Q: The target is a fibronectin type-III domain of Drosophila melanogaster Dscam1, with this sequence: PPQSPHVTLSATTTDALTVKLKPHEGDTAPLHGYTLHYKPEFGEWETSEVSVDSQKHNIEGLLCGSRYQVYATGFNNIGAGEASDILNTRTKGQ

The starting binder is this antibody Fv: VH: QVQLVQSGAEVKKPGASVKVSCKASGYAFTSLIMHWVRQAPGQGLEWMGYINPAIGDPSYHQNFKDRVTMTRDTSISTAYMELSRLRSDDTAVYYCARMGSSSRGNRGFDIWGQGTTVTVSS VL: DIVMSQSPSSLSASVGDRVTITCKSSQSLYDSGKGRNYLAWYQQKPGKSPKLLIYWASNLESGVPDRFSGSGSGTDFTLTISSLQPEDFATYYCQQRYSSYTFGQGTKLEIK

Predicted complex (target, then binder):
């Protein structure tokens, strides 16, 4: 199974967050994809499955001016791996 | 072959506690939220809460928050639900269910455990 | 909590019939940011765990026969079985997952 991937913030807008996803340096098998998890401060967890071909992913339809937690897991043909560190960030206000 | 396998049936007296386990296989346990739902005999489905297995954060329905604890052990891919101060009306089948995902987001509870019957009788 | 009301509570129908079950929520389930309704339908046979049929009000879950369909938006939703089969004898639940994940009370479908 994959080790923890890396999730970093690339950009923000009023209703979106763009994150950059990279596999863990110690992984020996290529990832087939990621599961991206995100949640507003006062809300529920949502997920999105992300293609390995994407270096960046845009999380759309978000609340403006809101704090979000974001993390990812990767998966390959053996299985899915450990979660990334949690990214704490915020969409832009109006 | 994704599956959730729950612990066996329990018989308890009023005032006791019960801890039901739910072991996941066939997917990364930490990648999807695990929910708990119960069903009293002849009744409908009642959502109890969830645990985020990646970070260990639970969220409970208001009706249960004083008596329920949801935890997990990532080393064995297992979620737990413990209900304390049991009453006879807690007699039910208790299910774990995962929240399925897609490229467009969460779908619904796509995989359920087989259910654990908890009987509370004096 | 968002209250989910199903209708009817029970019904009997024959193989081949078209069956309609409705579900009404006390609040809108529509998320304008994502453009979807957070409404799911489940089938439960006696002694078995529920099975996801429909998500986002109208999306058919993989492996579910296409005689099942869902429609509606906002507060009013419908599950339709276009040609009832013997294996469709079950109880059907709607569920909102807009907040608190509440279920309707269920509709018991009996085959004549």
């Amino acid at each position: 199974p994959p080790q923890s991937p890396h999730v970093t913030l690339s950009a923000t807008t009023t209703d979106a967050l763009t994150v950059k996803l990279k596999p863990h340096e110690g992984d020996t098998a290529p990832l087939h994809g990621y599961t991206l998890h995100y949640k507003p401060e006062f809300g529920e967890w949502e997920t999105s499955e992300v293609s390995v071909d994407s270096q960046k992913h845009n999380i759309e339809g978000l609340l403006c001016g809101s704090r979000y937690q974001v993390y990812a897991t990767g998966f390959n043909n053996i299985g899915a791996g450990e979660a990334s560190d949690i990214l704490n960030t915020r969409t832009k206000g109006q | 072959q994704v599956q959730l396998v729950q612990s066996g049936a329990e018989v308890k007296k009023p005032g006791a506690s019960v801890k039901v386990s739910c072991k996941a296989s066939g997917y990364a346990f930490t990648s999807l939220i695990m929910h708990w739902v119960r069903q009293a005999p002849g009744q409908g489905l009642e959502w109890m809460g969830y645990i985020n297995p990646a970070i260990g954060d639970p969220s409970y329905h208001q009706n249960f928050k004083d008596r329920v604890t949801m935890t997990r052990d990532t080393s064995i891919s297992t979620a737990y639900m413990e209900l304390s101060r049991l009453r006879s009306d807690d007699t039910a089948v208790y299910y774990c269910a995962r929240m399925g995902s897609s490229s467009r987001g969460n779908r619904g509870f796509d995989i359920w455990g087989q259910g654990t019957t908890v009987t509370v009788s004096s | 909590d968002i209250v989910m009301s199903q209708s009817p509570s029970s019904l009997s129908a024959s193989v081949g019939d078209r069956v309609t079950i409705t579900c009404k929520s006390s609040q809108s389930l529509y998320d304008s940011g994502k453009g979807r309704n957070y409404l799911a339908w489940y089938q439960q046979k006696p002694g078995k765990s529920p099975k996801l049929l429909i998500y986002w009000a109208s999306n058919l879950e993989s492996g579910v026969p296409d005689r099942f369909s869902g429609s509606g938006s906002g507060t009013d939703f419908t599950l339709t079985i276009s040609s009832l089969q013997p294996e469709d004898f079950a109880t059907y639940y709607c569920q909102q997952r807009y907040s608190s994940y509440t279920f309707g009370q269920g509709t018991k479908l009996e085959i004549k």

Where do they meet?

A: The site covers strands bearing H37, Y38, E46 through E49 and Y71, plus loop residues including E44, W45 and A80. VH supplies most contacts. Binder residues carry a VH or VL label, unlabelled residues are the target's, and numbering is sequential along each chain. All structures and binding effects here are computed, and only experiments could confirm them.

Q: With the starting design as the baseline, what does VH L32H in CDR-H1 do?

A: It is predicted to boost binding and becomes the baseline. The leucine only grazes H37, the histidine has no lasting target contact, and the VH S31 backbone loses its hydrogen bond to H37. These contacts do not explain the gain.

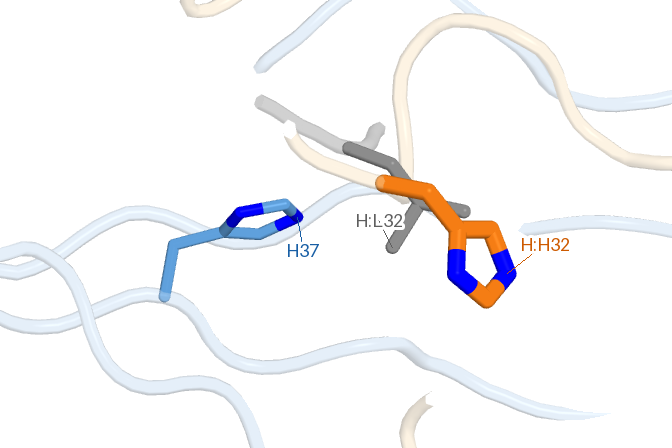
VH L32H is shown near H37, with the old side chain gray, the new one orange and the target blue. Dashes in these pictures mark polar contacts in a single prediction; the description keeps to bonds found in a majority of the models.

Q: What about VH Y50I in CDR-H2 with VH N106M in CDR-H3?

A: The predicted effect is strongly negative, so the baseline stays. VH Y50 hydrogen-bonds to E44 and rests against W45. VH N106 hydrogen-bonds to the backbones of W45 and T47 and to the T47 side chain, and it lies against E46, which its own backbone also bonds. Neither new side chain can reproduce that polar bonding, a plausible cause, but the variant cannot be placed reliably on the target.

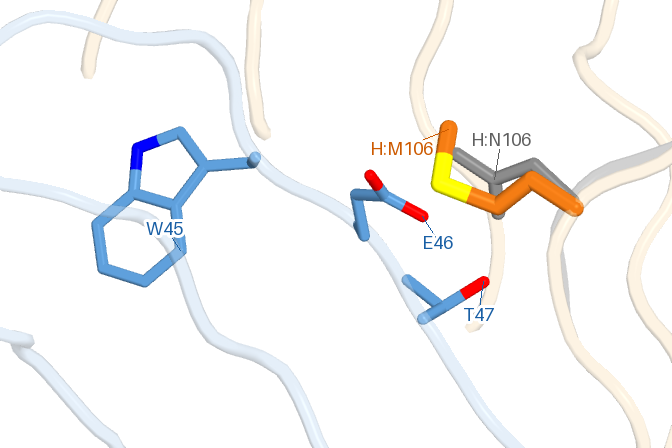
VH N106M is shown with W45, E46 and T47.

Q: How do VH S102M and VH G105P, both in CDR-H3, fare?

A: Together they are predicted to diminish binding greatly, and neither is kept. VH S102 pairs backbone to backbone with E49, whereas the methionine's backbone bonds to T47. The proline loses the glycine's light contact with E46 and T47. The binder shifts, gaining contacts with I86 and E46 but losing CDR-H1 contacts with T35, A80 and G81. Proline may distort the loop, though this step cannot separate the replacements.

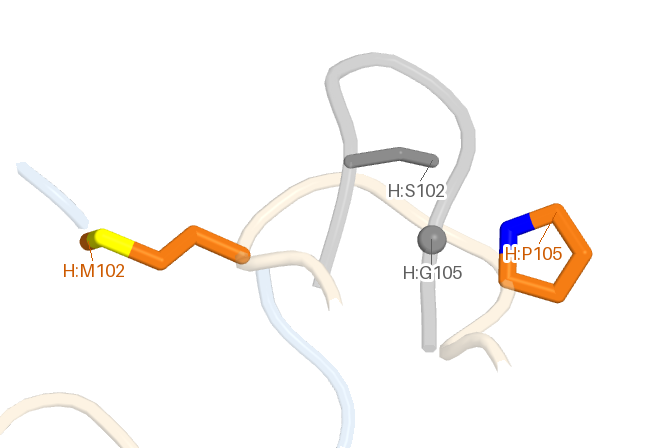
VH S102M and VH G105P are shown with the old binder overlaid on the new pose.

Q: And VH I33M in CDR-H1 with VH N106I?

A: This pair has a large negative predicted effect and is dropped. Either residue at VH 33 lies against W45. Isoleucine at VH 106 keeps the backbone bond to E46 and touches E46 and T47, but the asparagine's side-chain hydrogen bonds vanish, as does the VL R97 salt bridge to E46. Nonpolar contact seems a poor substitute here, although VH I33M may share the blame.

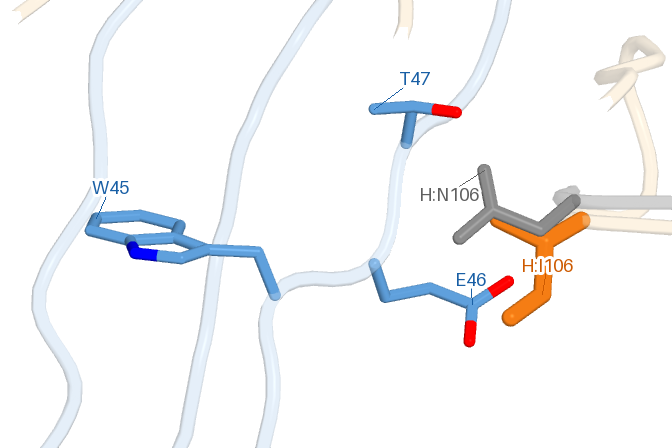
VH N106I appears beside W45, E46 and T47.

Q: What does VH Y50T do alone?

A: Predicted binding is about the same, and the baseline stands. The tyrosine's bond to E44 and packing against W45 give way to a threonine that hardly reaches E44. VH N52 now meets W45, perhaps compensating. The ring appears dispensable, which points suspicion toward VH N106M in the earlier pair.

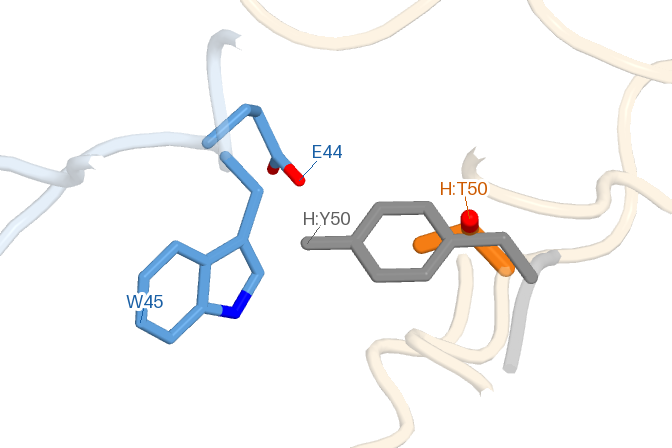
VH Y50T is shown with E44 and W45.

Q: What happens with VH A54G and VH S59K in CDR-H2?

A: The predicted effect is positive, and both enter the baseline. The alanine sits against Y71, while glycine only brushes Y71 and A83. The serine scarcely reaches E44, while the longer, positively charged lysine lies along it and forms a salt bridge. VH I55 gains contact with I86, and E44 trades its hydrogen bond with VH Y50 for one with VL Y101. This step alone cannot assign the credit.

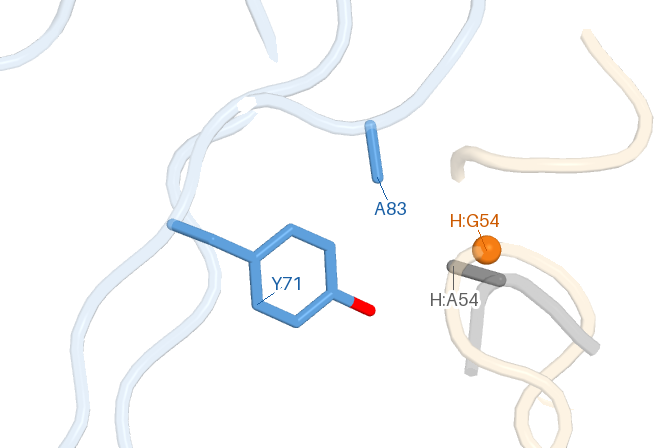
VH A54G appears with Y71 and A83.

Q: What if VH K59S restores the serine?

A: The predicted effect is neutral, so the baseline keeps lysine. The salt bridge and the VL Y101 bond disappear, but the serine and VH Y50 both hydrogen-bond to E44, and VH N52 meets W45. Because this variant retains VH G54 and holds level, the preceding gain probably comes from VH A54G. Glycine may let the loop settle more comfortably beside Y71.

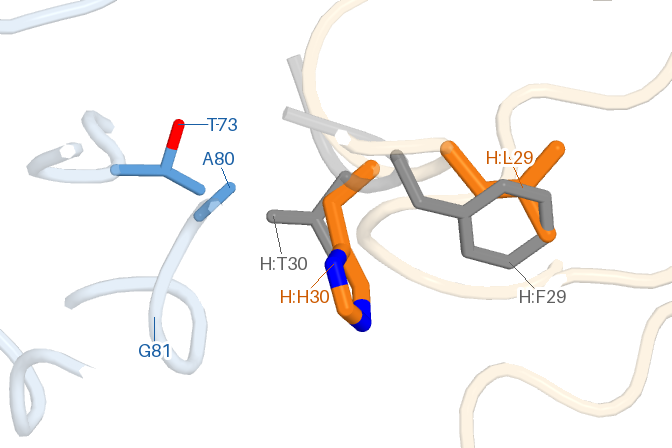
VH K59S is shown next to E44.

Q: How about VH F29L with VH T30H in CDR-H1?

A: They are predicted to diminish binding sharply and are discarded. The phenylalanine's faint contact with A80 is lost. The threonine hydrogen-bonds to the G81 backbone, whereas histidine leans on A80 instead. VH S31 also loses its hold on T35, though VH Y50 regains its E44 bond. The phenylalanine may support the loop from within, so either replacement could be responsible.

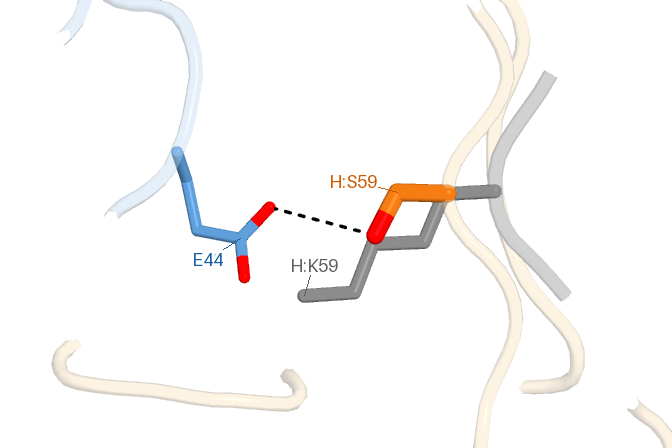
VH T30H and VH F29L appear with T73, A80 and G81.

Q: What do VH S102H and VH N106H do together?

A: Their predicted effect is strongly negative, leaving the baseline in place. The serine's backbone bonds to E49, and the asparagine bonds along W45 to T47. The variant has no trustworthy bound arrangement, so its contacts are unknown. Histidine can form hydrogen bonds, but its ring may fit poorly so close to the strand.

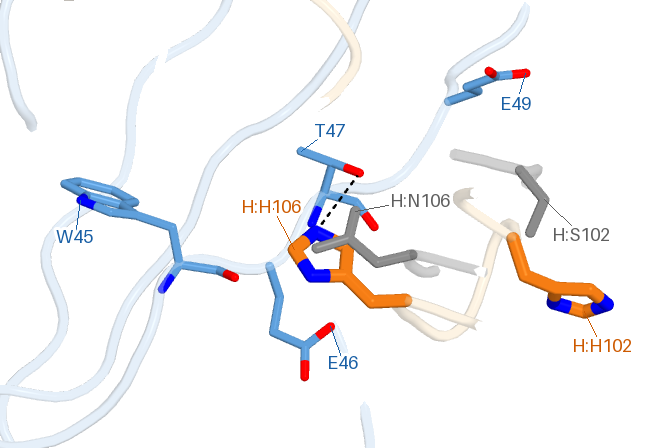
VH N106H and VH S102H are shown with W45, E46, T47 and E49.

Q: And VH T30I with VH S31K in CDR-H1?

A: This step is predicted to diminish binding greatly and is not carried forward. Isoleucine contacts T73, A80 and G81 but lacks the hydroxyl that bonds to the G81 backbone. Lysine still touches T35 and forms a salt bridge with E49, but gives up the serine's hydrogen bonds to T35 and T73. Although VH N106 gains a bond to E46, VH A28 leaves F75 and VH S101 loses T47 and E49. Small hydroxyl side chains seem to suit this surface better.

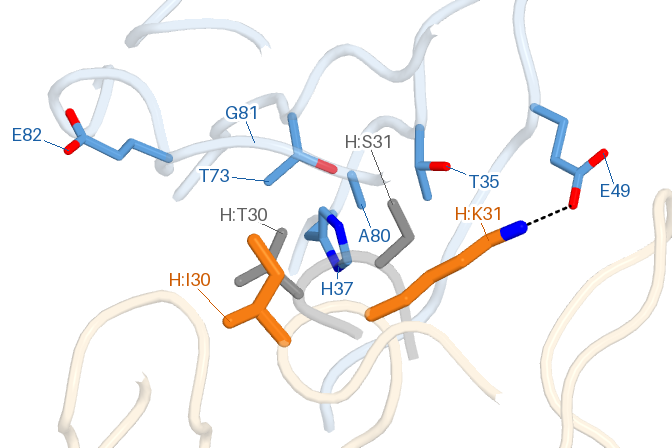
VH S31K and VH T30I appear with T35, H37, E49, T73, A80, G81 and E82.

Q: What does VH N52P in CDR-H2 do?

A: It is predicted to boost binding and joins the baseline. The asparagine hydrogen-bonds to Y71, while proline only skims W45 and Y71, and VH Y50 recovers its bond to E44. That exchange hardly explains the gain. Proline restricts the backbone, so it may steady a loop shape that suits the target.

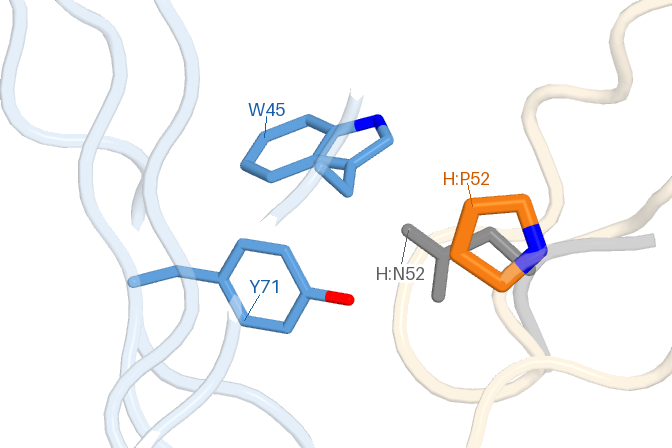
VH N52P is shown with W45 and Y71.

Q: How does VH F29L fare alongside VH G54A?

A: A large negative effect is predicted, and the baseline holds. Leucine again loses the faint A80 contact, while alanine presses on Y71 where glycine only grazes A83. Neighbouring CDR-H2 residues gain contacts, but VH A28 loses F75, and VH S31 loses its T35 packing and T73 bond. Both variants containing VH F29L loosen VH S31, suggesting that the phenylalanine positions CDR-H1, though removing the glycine probably costs something too.

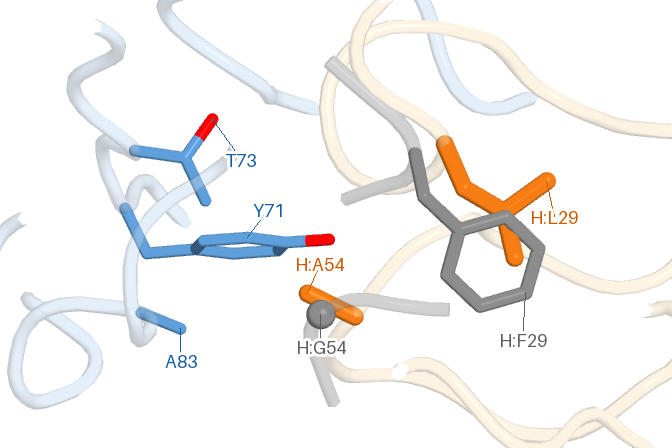
VH G54A and VH F29L appear with Y71, T73 and A83.

Q: What about VH N106Y by itself?

A: It is predicted to diminish binding severely, so asparagine stays. Tyrosine keeps the backbone bond to E46, lies across W45 to T47 and hydrogen-bonds to H37, while VL gains contacts with E44 and E46. However, the asparagine's bonds to W45 and T47 go, along with the hold of VH S101 and VH S102 on T47 and E49. This isolates VH 106 as important, probably because a compact amide bonds to the strand while letting its neighbours stay close.

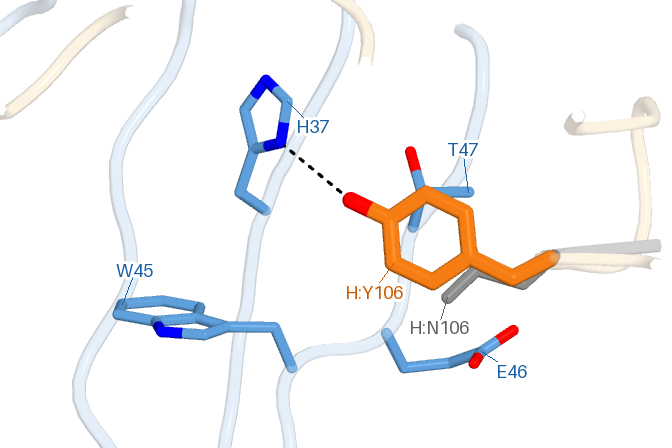
VH N106Y is shown with H37, W45, E46 and T47.

Q: What does VL Y101T in CDR-L3 change?

A: Predicted binding is essentially unchanged, and the replacement is not adopted. The tyrosine touches and hydrogen-bonds to E44, whereas threonine makes no persistent contact. The VL S100 backbone bonds to E44 instead, which may offset the loss.

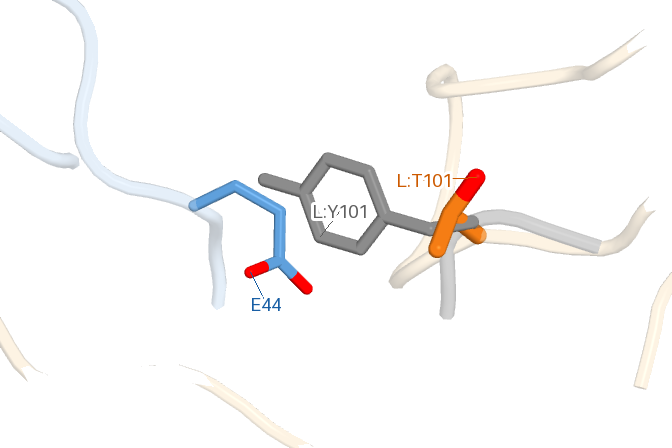
VL Y101T appears beside E44.

Q: And VL S99R in the same loop?

A: Its predicted effect is neutral, so the baseline remains. The serine is only just in reach of E44, and arginine finds no stable partner despite its positive charge. E44 switches its hydrogen bond from VL Y101 to the VL S100 backbone, and VL K34 gains contact with G61.

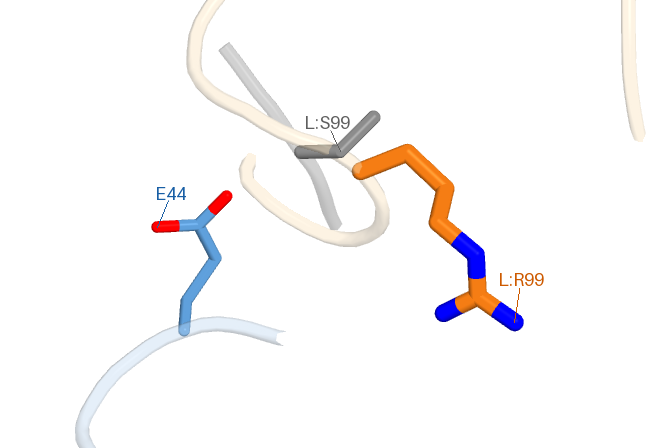
VL S99R is shown near E44.

Q: Which design comes out best overall?

A: The one carrying VH L32H, VH N52P, VH A54G and VH S59K. Together they are predicted to boost binding greatly over the start, with a confidently modelled interface. Its sequence is: VH: QVQLVQSGAEVKKPGASVKVSCKASGYAFTSHIMHWVRQAPGQGLEWMGYIPPGIGDPKYHQNFKDRVTMTRDTSISTAYMELSRLRSDDTAVYYCARMGSSSRGNRGFDIWGQGTTVTVSS VL: DIVMSQSPSSLSASVGDRVTITCKSSQSLYDSGKGRNYLAWYQQKPGKSPKLLIYWASNLESGVPDRFSGSGSGTDFTLTISSLQPEDFATYYCQQRYSSYTFGQGTKLEIK

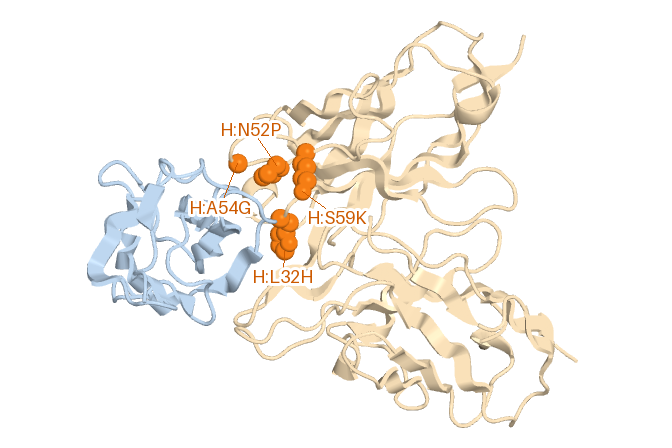
The final complex shows the target in pale blue and the binder in pale orange, with side chains that differ from the start as orange spheres.

Q: What does this target want from a binder?

A: The predictions favor close hydrogen bonding along W45 to E49, with asparagine at VH 106 supported by serines at VH 101 and VH 102. In CDR-H1 they favor keeping small side chains: VH A28 against F75 and A80, VH T30 bonding to G81, and VH S31 bonding to T35 and T73. VH F29 may hold these in place, though the evidence for this stretch comes from paired replacements. Hydrophobic VH I33 and VH I55 cover W45, and VL K34 bonds to Y38 and the E60 backbone.

The predicted gains come with histidine at VH 32, proline at VH 52 and glycine at VH 54, which make little contact and may act through loop shape. E44 accepts various polar partners, with no evident advantage for a salt bridge. The predictions argue against bulky or nonpolar replacements at VH 106, and against extra contacts won at the expense of the hydrogen bonds that CDR-H3, VH T30 and VH S31 make in the best design.